# Antibody mutations against a gp53-like domain

The target was a gp53-like domain-containing protein from Enterobacteriaceae, of which this sequence may be a single domain. The site comprised two strands, the polar loop joining them, and a neighboring strand and loop.

Target sequence: MLIAGVKTEFYVQWGNATVRNSTGVITLPVAFPNKRLLVLANDITEAATSVVTFGINTDASKSSFTFFSAIGSSESNAGQFAWLAIGY

The binder was an antibody Fv with a heavy chain (HC) and a light chain (LC), each numbered sequentially. Residues without a chain label belong to the target.

Starting design: VH: EVQLVESGGGLVKPGGSLRLSCAASGFTFRLYVMHWVRQAPGKGLEWVSSIYSSSSDTYYADSVKGRFTISRDNSGNSLFLQMNSLRVEDTAVYYCARGLITVIGGQNEYRIDNWGQGTLVTVSS VL: QSVLTQTPSASGTPGQRVTISCSGSRSNGGFDYVYWFQQFPGAAPQLLIYRYDNRPSGVPARFSGSKSDTSASLAISGLRSEDEAHYYCAAYDESIGQYVFGGGTKVTVL

Predicted complex (target, then binder):
Amino acid sequence: MLIAGVKTEFYVQWGNATVRNSTGVITLPVAFPNKRLLVLANDITEAATSVVTFGINTDASKSSFTFFSAIGSSESNAGQFAWLAIGY
Amino acid sequence: EVQLVESGGGLVKPGGSLRLSCAASGFTFRLYVMHWVRQAPGKGLEWVSSIYSSSSDTYYADSVKGRFTISRDNSGNSLFLQMNSLRVEDTAVYYCARGLITVIGGQNEYRIDNWGQGTLVTVSS
Amino acid sequence: QSVLTQTPSASGTPGQRVTISCSGSRSNGGFDYVYWFQQFPGAAPQLLIYRYDNRPSGVPARFSGSKSDTSASLAISGLRSEDEAHYYCAAYDESIGQYVFGGGTKVTVL
Repeated sequence: MLIAGVKTEFYVQWGNATVRNSTGVITLPVAFPNKRLLVLANDITEAATSVVTFGINTDASKSSFTFFSAIGSSESNAGQFAWLAIGY
Repeated sequence: EVQLVESGGGLVKPGGSLRLSCAASGFTFRLYVMHWVRQAPGKGLEWVSSIYSSSSDTYYADSVKGRFTISRDNSGNSLFLQMNSLRVEDTAVYYCARGLITVIGGQNEYRIDNWGQGTLVTVSS
Repeated sequence: QSVLTQTPSASGTPGQRVTISCSGSRSNGGFDYVYWFQQFPGAAPQLLIYRYDNRPSGVPARFSGSKSDTSASLAISGLRSEDEAHYYCAAYDESIGQYVFGGGTKVTVL
């Protein structure tokens, strides 16, 4: 991929977590050399009526991210979830 | 600056009740696990209770289960410990402590990273 | 029920190395992560070591942690008079949601 006309290697990292809390810190397997661009997180559940949604912190950490979890407008334990982080 | 300030300690007779408070500042309180840890005079540290950011997830040491209730007010940045049926053995300095959950390689770590200065509870006839 | 057993005391002269041990089991068997706390007389505890051998920012490098299968150790190299304190190990038993502390080690600087 080219950023400002320069060939740039991108890294994709992913994992699963189980956290009995409405926030926590996920340490990435490898720190991004330059910048964390995007983190997505999604509930791992078979309960269609209680799907957890995730917010991701806005900090500039290259080696971790903080998540926040809720059901609707109420804070909720994250439980099992998958995450995906992209950066360079 | 993380600050935790306990209050509500004092002298109480056996069988009595007391409510401890901890005022938190310098961090987003609602996001953290909170703990009570006590220390009897001249003795070591004893974990008492924990409350997760969801106020329905609470845990207690066997020695206080059924007598103590931990709670939190996230909008008021406050942690509480309701202590009922107090015994002489509950005499201690009670510390408020902040917990952080970190996931590393799929394994969870539960560190206590900040402590208040404590409030003394004395249970004596 | 998890139990952590610590050496009750240790001593040394300035410049010496002092080692404190912490051993025990969880209700599910084996060790989880071990944490170390330092407590000066009349003061609250402070986090000294987390995850066996990691130092928080501001903790001097002369404090180090290590682990084996059934125990953890805290070492203080280059002992200084200001290191005189009580040291507690701790662990978390995730299966029952409980913390446990060791009985504490009083370090005396001679």

All structures and binding effects were computed, and none was tested experimentally.

## The HC loops and the LC periphery

Trial 1 introduced HC Ser53Arg + Val103Ala. HC Ser53, in CDR-H2, hydrogen-bonded to Asn21 and Ser22, while HC Val103, in CDR-H3, lay against Ala17 and Ile26 and paired its backbone with Val25 and Thr27. The prediction for binding was a large loss. No reliable pose emerged: arginine may have crowded the loop, alanine may have left a cavity, or both.

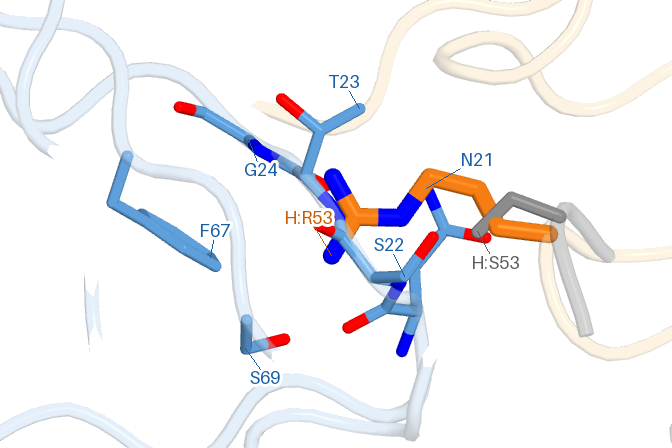
HC Ser53Arg, overlaid on the earlier design's pose near Asn21, Ser22 and Thr23, with the old side chain gray, the new one orange and target residues blue. Only one of the repeated predictions is pictured each time, with dashes for its possible hydrogen bonds; the description keeps to bonds found in a majority of the models.

Trial 2 made HC Ser53Thr + Ser54Val, replacing the same hydrogen-bonding serine and a neighbor that only grazed Ser22 and Asn77. The modeled complex was likely tighter than with the starting design, and both mutations were carried forward. HC Thr53 kept the hydrogen bonds and added packing on Asn21, and HC Val54 met Ser76, although HC Leu31 lost touch with Thr23. The pair plausibly filled space without sacrificing a useful hydroxyl.

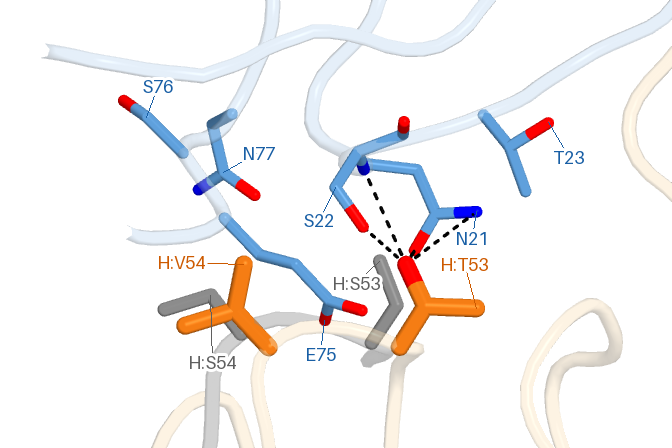
HC Ser53Thr + Ser54Val beside Asn21, Ser22, Ser76 and Asn77.

Trial 3 tested LC Tyr52Asn + Asn54Lys at CDR-L2 positions with no lasting target contact. With these present, the binder's hold was expected to stay about the same. Neither new residue engaged the target, and the pair was not kept.

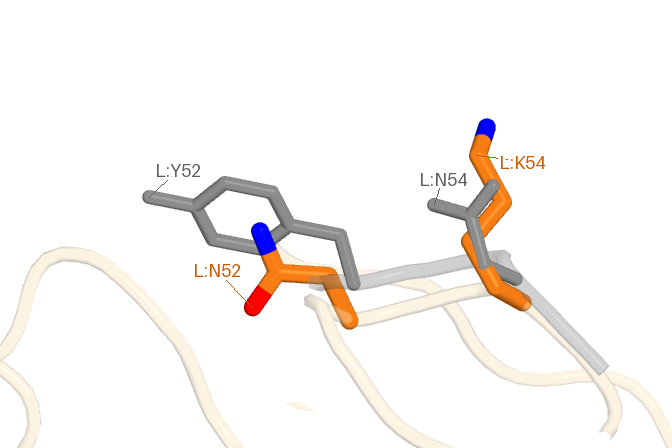
LC Tyr52Asn + Asn54Lys, with no target residue near enough to draw.

## The strand edge and the Asn21 loop

Trial 4 combined HC Val54Ser + Ile101Trp. HC Val54 rested on Ser76, and HC Ile101 packed against Asn21 while bonding backbone to backbone with Val25. The change was predicted to hurt binding severely. The variant could not be placed with confidence. Since the starting design had accommodated HC Ser54, the bulky tryptophan was the likelier cause.

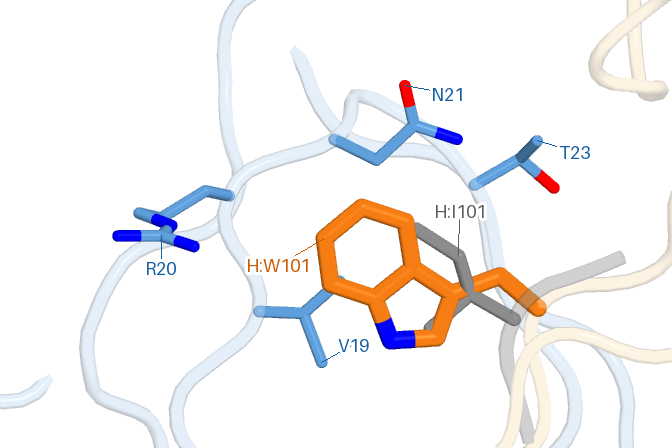
HC Ile101Trp near Val19, Arg20, Asn21 and Thr23.

Trial 5 made HC Thr53Asn + Val103Ile, altering the threonine bonded to Asn21 and Ser22 and the valine against Ala17 and Ile26. Predicted binding was impaired. HC Asn53 still bonded to Ser22 but lost the packing and side-chain bond to Asn21. HC Ile103 kept the backbone pairing and Ile26 contact but touched Val19 instead of Ala17, and HC Leu31 regained Thr23. Either substitution may have disturbed a close fit.

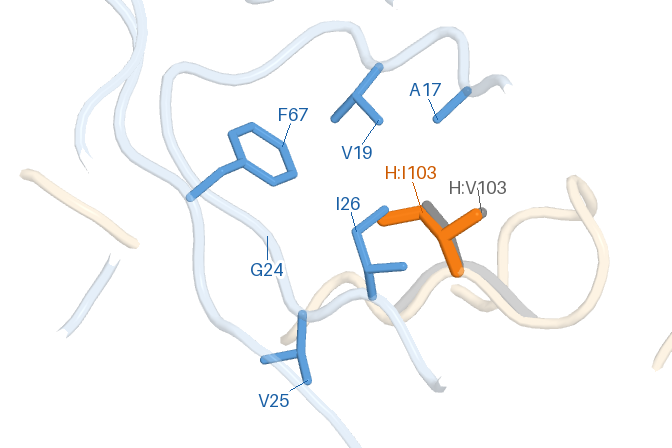
HC Val103Ile among Ala17, Val19, Val25 and Ile26.

Trial 6 paired HC Val33Ala + LC Tyr92Lys. The CDR-H1 valine just reached Asn21, and the CDR-L3 tyrosine had no persistent target contact. For this variant, predicted binding deteriorated sharply. No dependable pose was found, and such sparse original contacts did not explain the loss. Either residue might have supported the antibody's own loops.

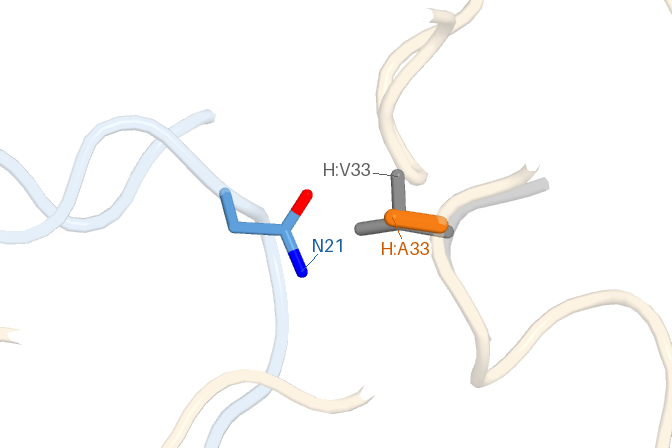
HC Val33Ala beside Asn21.

Trial 7 introduced HC Thr102Ser + LC Gly97Ala. The threonine lay on Val25, while the CDR-L3 glycine made no steady contact. The computed verdict on binding was essentially no change, and neither mutation was kept. HC Ser102 still met Val25 and LC Ala97 only brushed Arg20, so the interface apparently differed little.

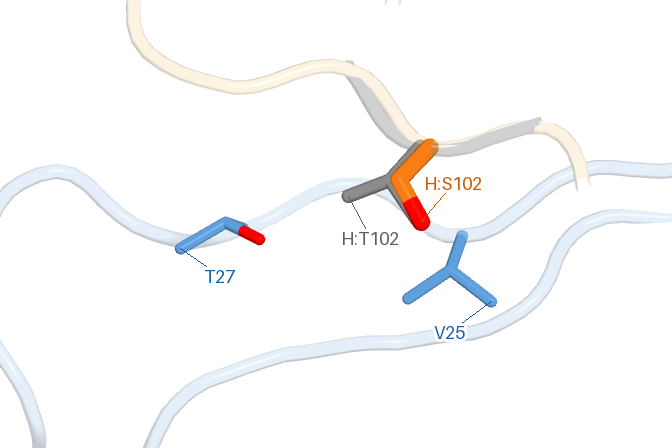
HC Thr102Ser near Val25 and Thr27.

## The flanks at Phe68, Glu75 and Thr27

Trial 8 made HC Leu31Asn + Ile104Val, at residues packed against Phe68 and Thr27 respectively. The modeled complex was likely tighter than with the best design so far, and the pair was adopted. HC Asn31 stayed on Phe68, while HC Val104 nearly withdrew from Thr27. These contacts offered no clear reason for the gain.

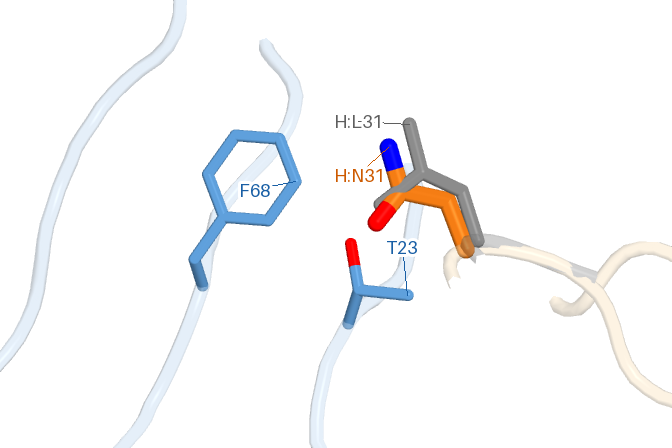
HC Leu31Asn beside Thr23 and Phe68.

Trial 9 tested HC Arg30Tyr + Val54His. The arginine formed a salt bridge with Glu75, and the valine now packed on both Glu75 and Ser76. With these mutations, the binder's hold was expected to loosen. HC Tyr30 scarcely reached Glu75, and HC His54 retained Glu75 but not Ser76. Losing the charge pair, the Ser76 packing or both could account for the result.

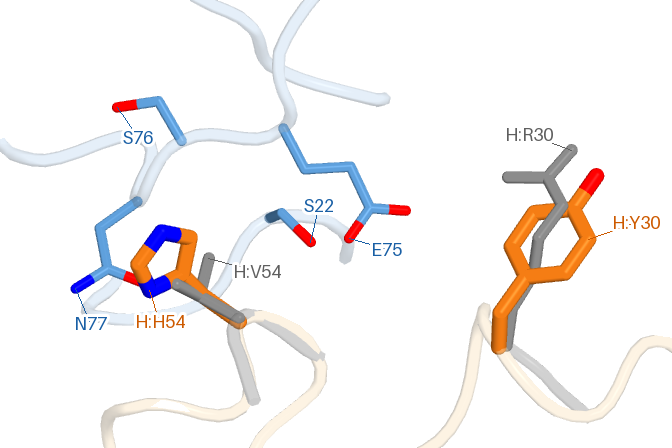
HC Val54His + Arg30Tyr near Ser22, Glu75, Ser76 and Asn77.

## CDR-H3 packing and the Arg20 side

Trial 10 combined HC Thr102Ile + LC Tyr33Phe. The threonine touched Val25, and the CDR-L1 tyrosine had no stable target contact. The change was predicted to help binding, and both mutations were retained. HC Ile102 remained on Val25, HC Val103 gained a further hydrogen bond to Thr27, and LC Phe33 stayed out of contact. Isoleucine is nonpolar and favors strand geometry, which may have suited this edge, but its contribution was not isolated.

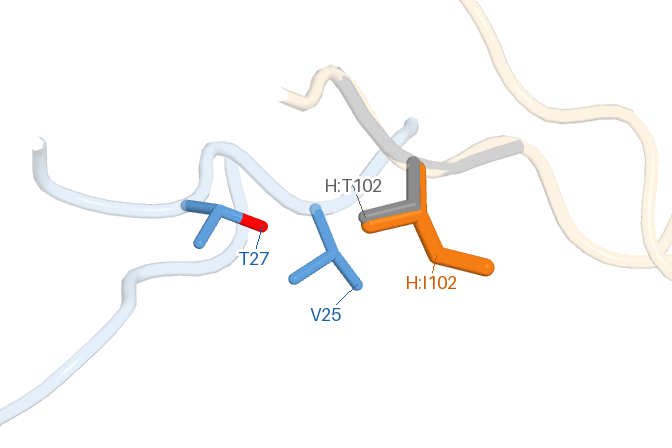
HC Thr102Ile beside Val25 and Thr27.

Trial 11 made HC Val103Leu + Val104Tyr. HC Val103 sat against Ala17 and Ile26 with its backbone bonded to the strand, and HC Val104 skimmed Thr27. Predicted binding was greatly impaired. Yet HC Leu103 preserved those contacts and HC Tyr104 packed on Thr27, so the contacts alone did not explain it. Leucine lacks valine's beta branch and may have fitted with strain.

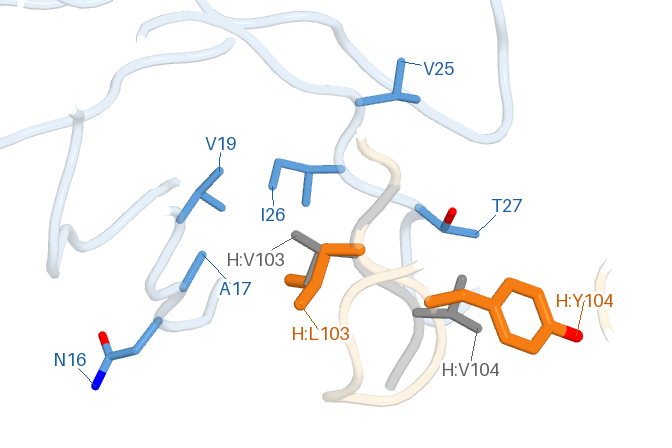
HC Val103Leu + Val104Tyr along Ala17, Val25, Ile26 and Thr27.

Trial 12 introduced HC Thr53Leu + Tyr59Asp. The threonine bonded to Asn21 and Ser22, and the tyrosine to Arg20. For this variant, modeled binding deteriorated greatly. HC Leu53 packed along Asn21, Ser22 and Thr23, but only its backbone bond to Asn21 survived. HC Asp59 formed a salt bridge with Arg20, which HC Tyr52 also touched. These additions apparently could not offset the loss of the hydroxyl, the aromatic ring or both.

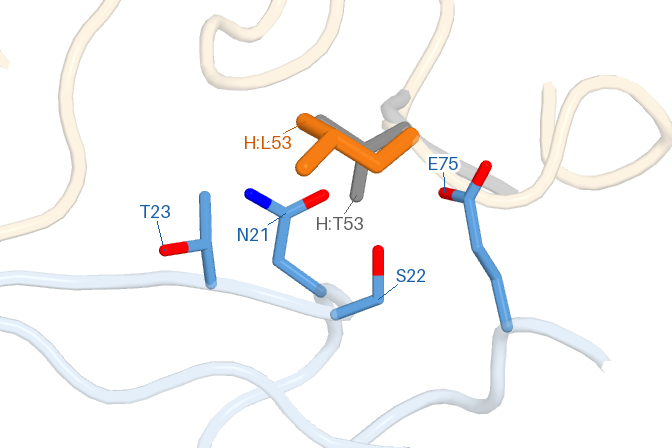
HC Thr53Leu near Asn21, Ser22, Thr23 and Glu75.

Trial 13 combined HC Val33Ile + HC Val104Tyr + LC Gly97Leu. The valines lightly touched Asn21 and Thr27 respectively, and the glycine had no regular partner. The prediction for binding was a gain, and all three were carried forward. HC Ile33 packed on Asn21, HC Tyr104 on Thr27 and LC Leu97 on Arg20, suggesting that larger side chains filled loose spots. The tolerance of HC Tyr104 here also pointed toward HC Leu103 as the problem in trial 11.

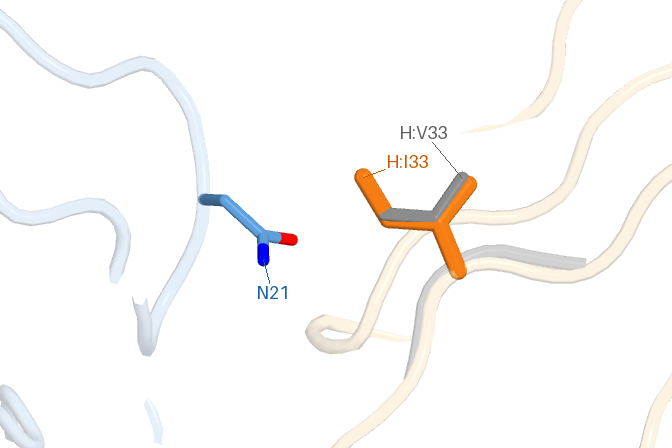
HC Val33Ile beside Asn21.

## CDR-H2 and CDR-H3 around Asn21

Trial 14 made HC Tyr52Trp + Thr53Val + Val103Thr. The tyrosine packed on Asn21, the threonine bonded to Asn21 and Ser22, and the valine occupied its spot by Ala17 and Ile26. The modeled complex was likely much looser than with the best design so far. No trustworthy pose resulted. Valine and threonine have similar shapes, so misplaced polarity was a possible cause, as was tryptophan's bulk.

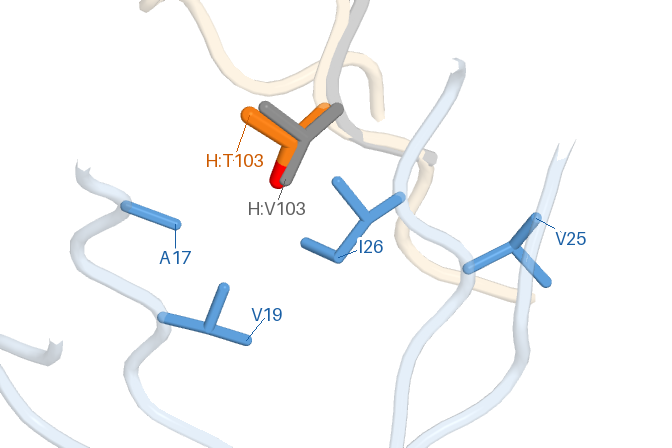
HC Val103Thr among Ala17, Val19, Val25 and Ile26.

Trial 15 tested HC Thr53Lys + Ile101Arg, replacing the threonine bonded to the Asn21 loop and the isoleucine lying against Val19 and Asn21. With these present, the binder's hold was expected to loosen drastically. Its placement was uncertain. Long, charged side chains probably fitted poorly where compact, neutral ones had been.

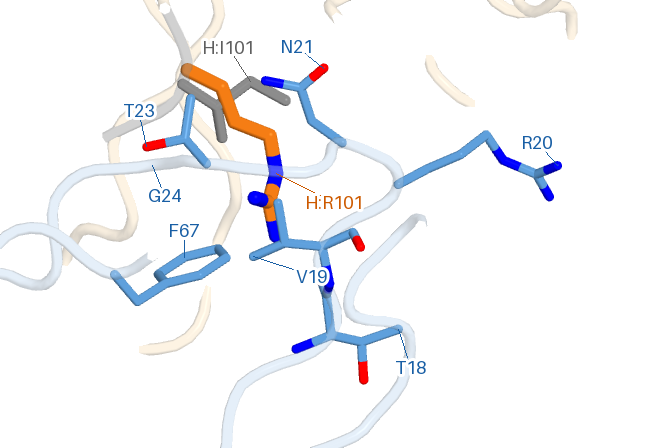
HC Ile101Arg, overlaid on the earlier design's pose near Val19, Arg20, Asn21 and Thr23.

## What the target wants

The best design overall came from trial 13, with a confidently modeled interface and predicted binding far better than at the start. Relative to the starting design, it carried HC Leu31Asn + Val33Ile + Ser53Thr + Ser54Val + Thr102Ile + Ile104Tyr and LC Tyr33Phe + Gly97Leu.

Final design: VH: EVQLVESGGGLVKPGGSLRLSCAASGFTFRNYIMHWVRQAPGKGLEWVSSIYTVSSDTYYADSVKGRFTISRDNSGNSLFLQMNSLRVEDTAVYYCARGLIIVYGGQNEYRIDNWGQGTLVTVSS VL: QSVLTQTPSASGTPGQRVTISCSGSRSNGGFDFVYWFQQFPGAAPQLLIYRYDNRPSGVPARFSGSKSDTSASLAISGLRSEDEAHYYCAAYDESILQYVFGGGTKVTVL

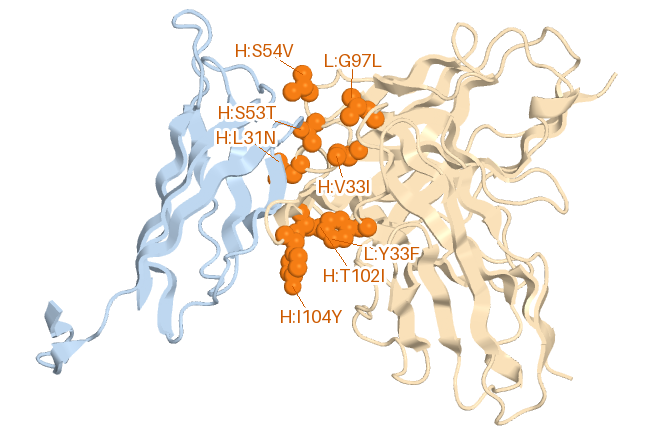
The whole final complex, with the target pale blue, the binder pale orange and side chains differing from the start as orange spheres.

The predictions favored a CDR-H3 that paired its backbone with Val25 and Thr27 through beta-branched, nonpolar residues: HC Ile101 against Val19 and Asn21, HC Ile102 on Val25, and HC Val103 against Ala17 and Ile26. At the Asn21–Ser22 loop, they favored a small hydroxyl-bearing side chain at HC position 53, with threonine in the best design.

Around this core, the favored design packed HC Ile33 and Tyr52 on Asn21, HC Val54 on Glu75 and Ser76, HC Asn31 on Phe68, HC Tyr104 on Thr27 and LC Leu97 on Arg20. HC Asp57 hydrogen-bonded to Asn77, and HC Asn108 to the Thr18 backbone. HC Arg30 and Tyr59 were retained, although their earlier bonds were not evident in the final model.

Mutations always came in groups, so these preferences remained inferences. The predictions argued against bulky or charged residues at HC positions 53 and 101, removing the hydroxyl at HC position 53, replacing HC Val103 even conservatively, and combining HC Val33Ala with LC Tyr92Lys. They favored keeping the core's shape and hydrogen bonds while filling loose spots at its margins.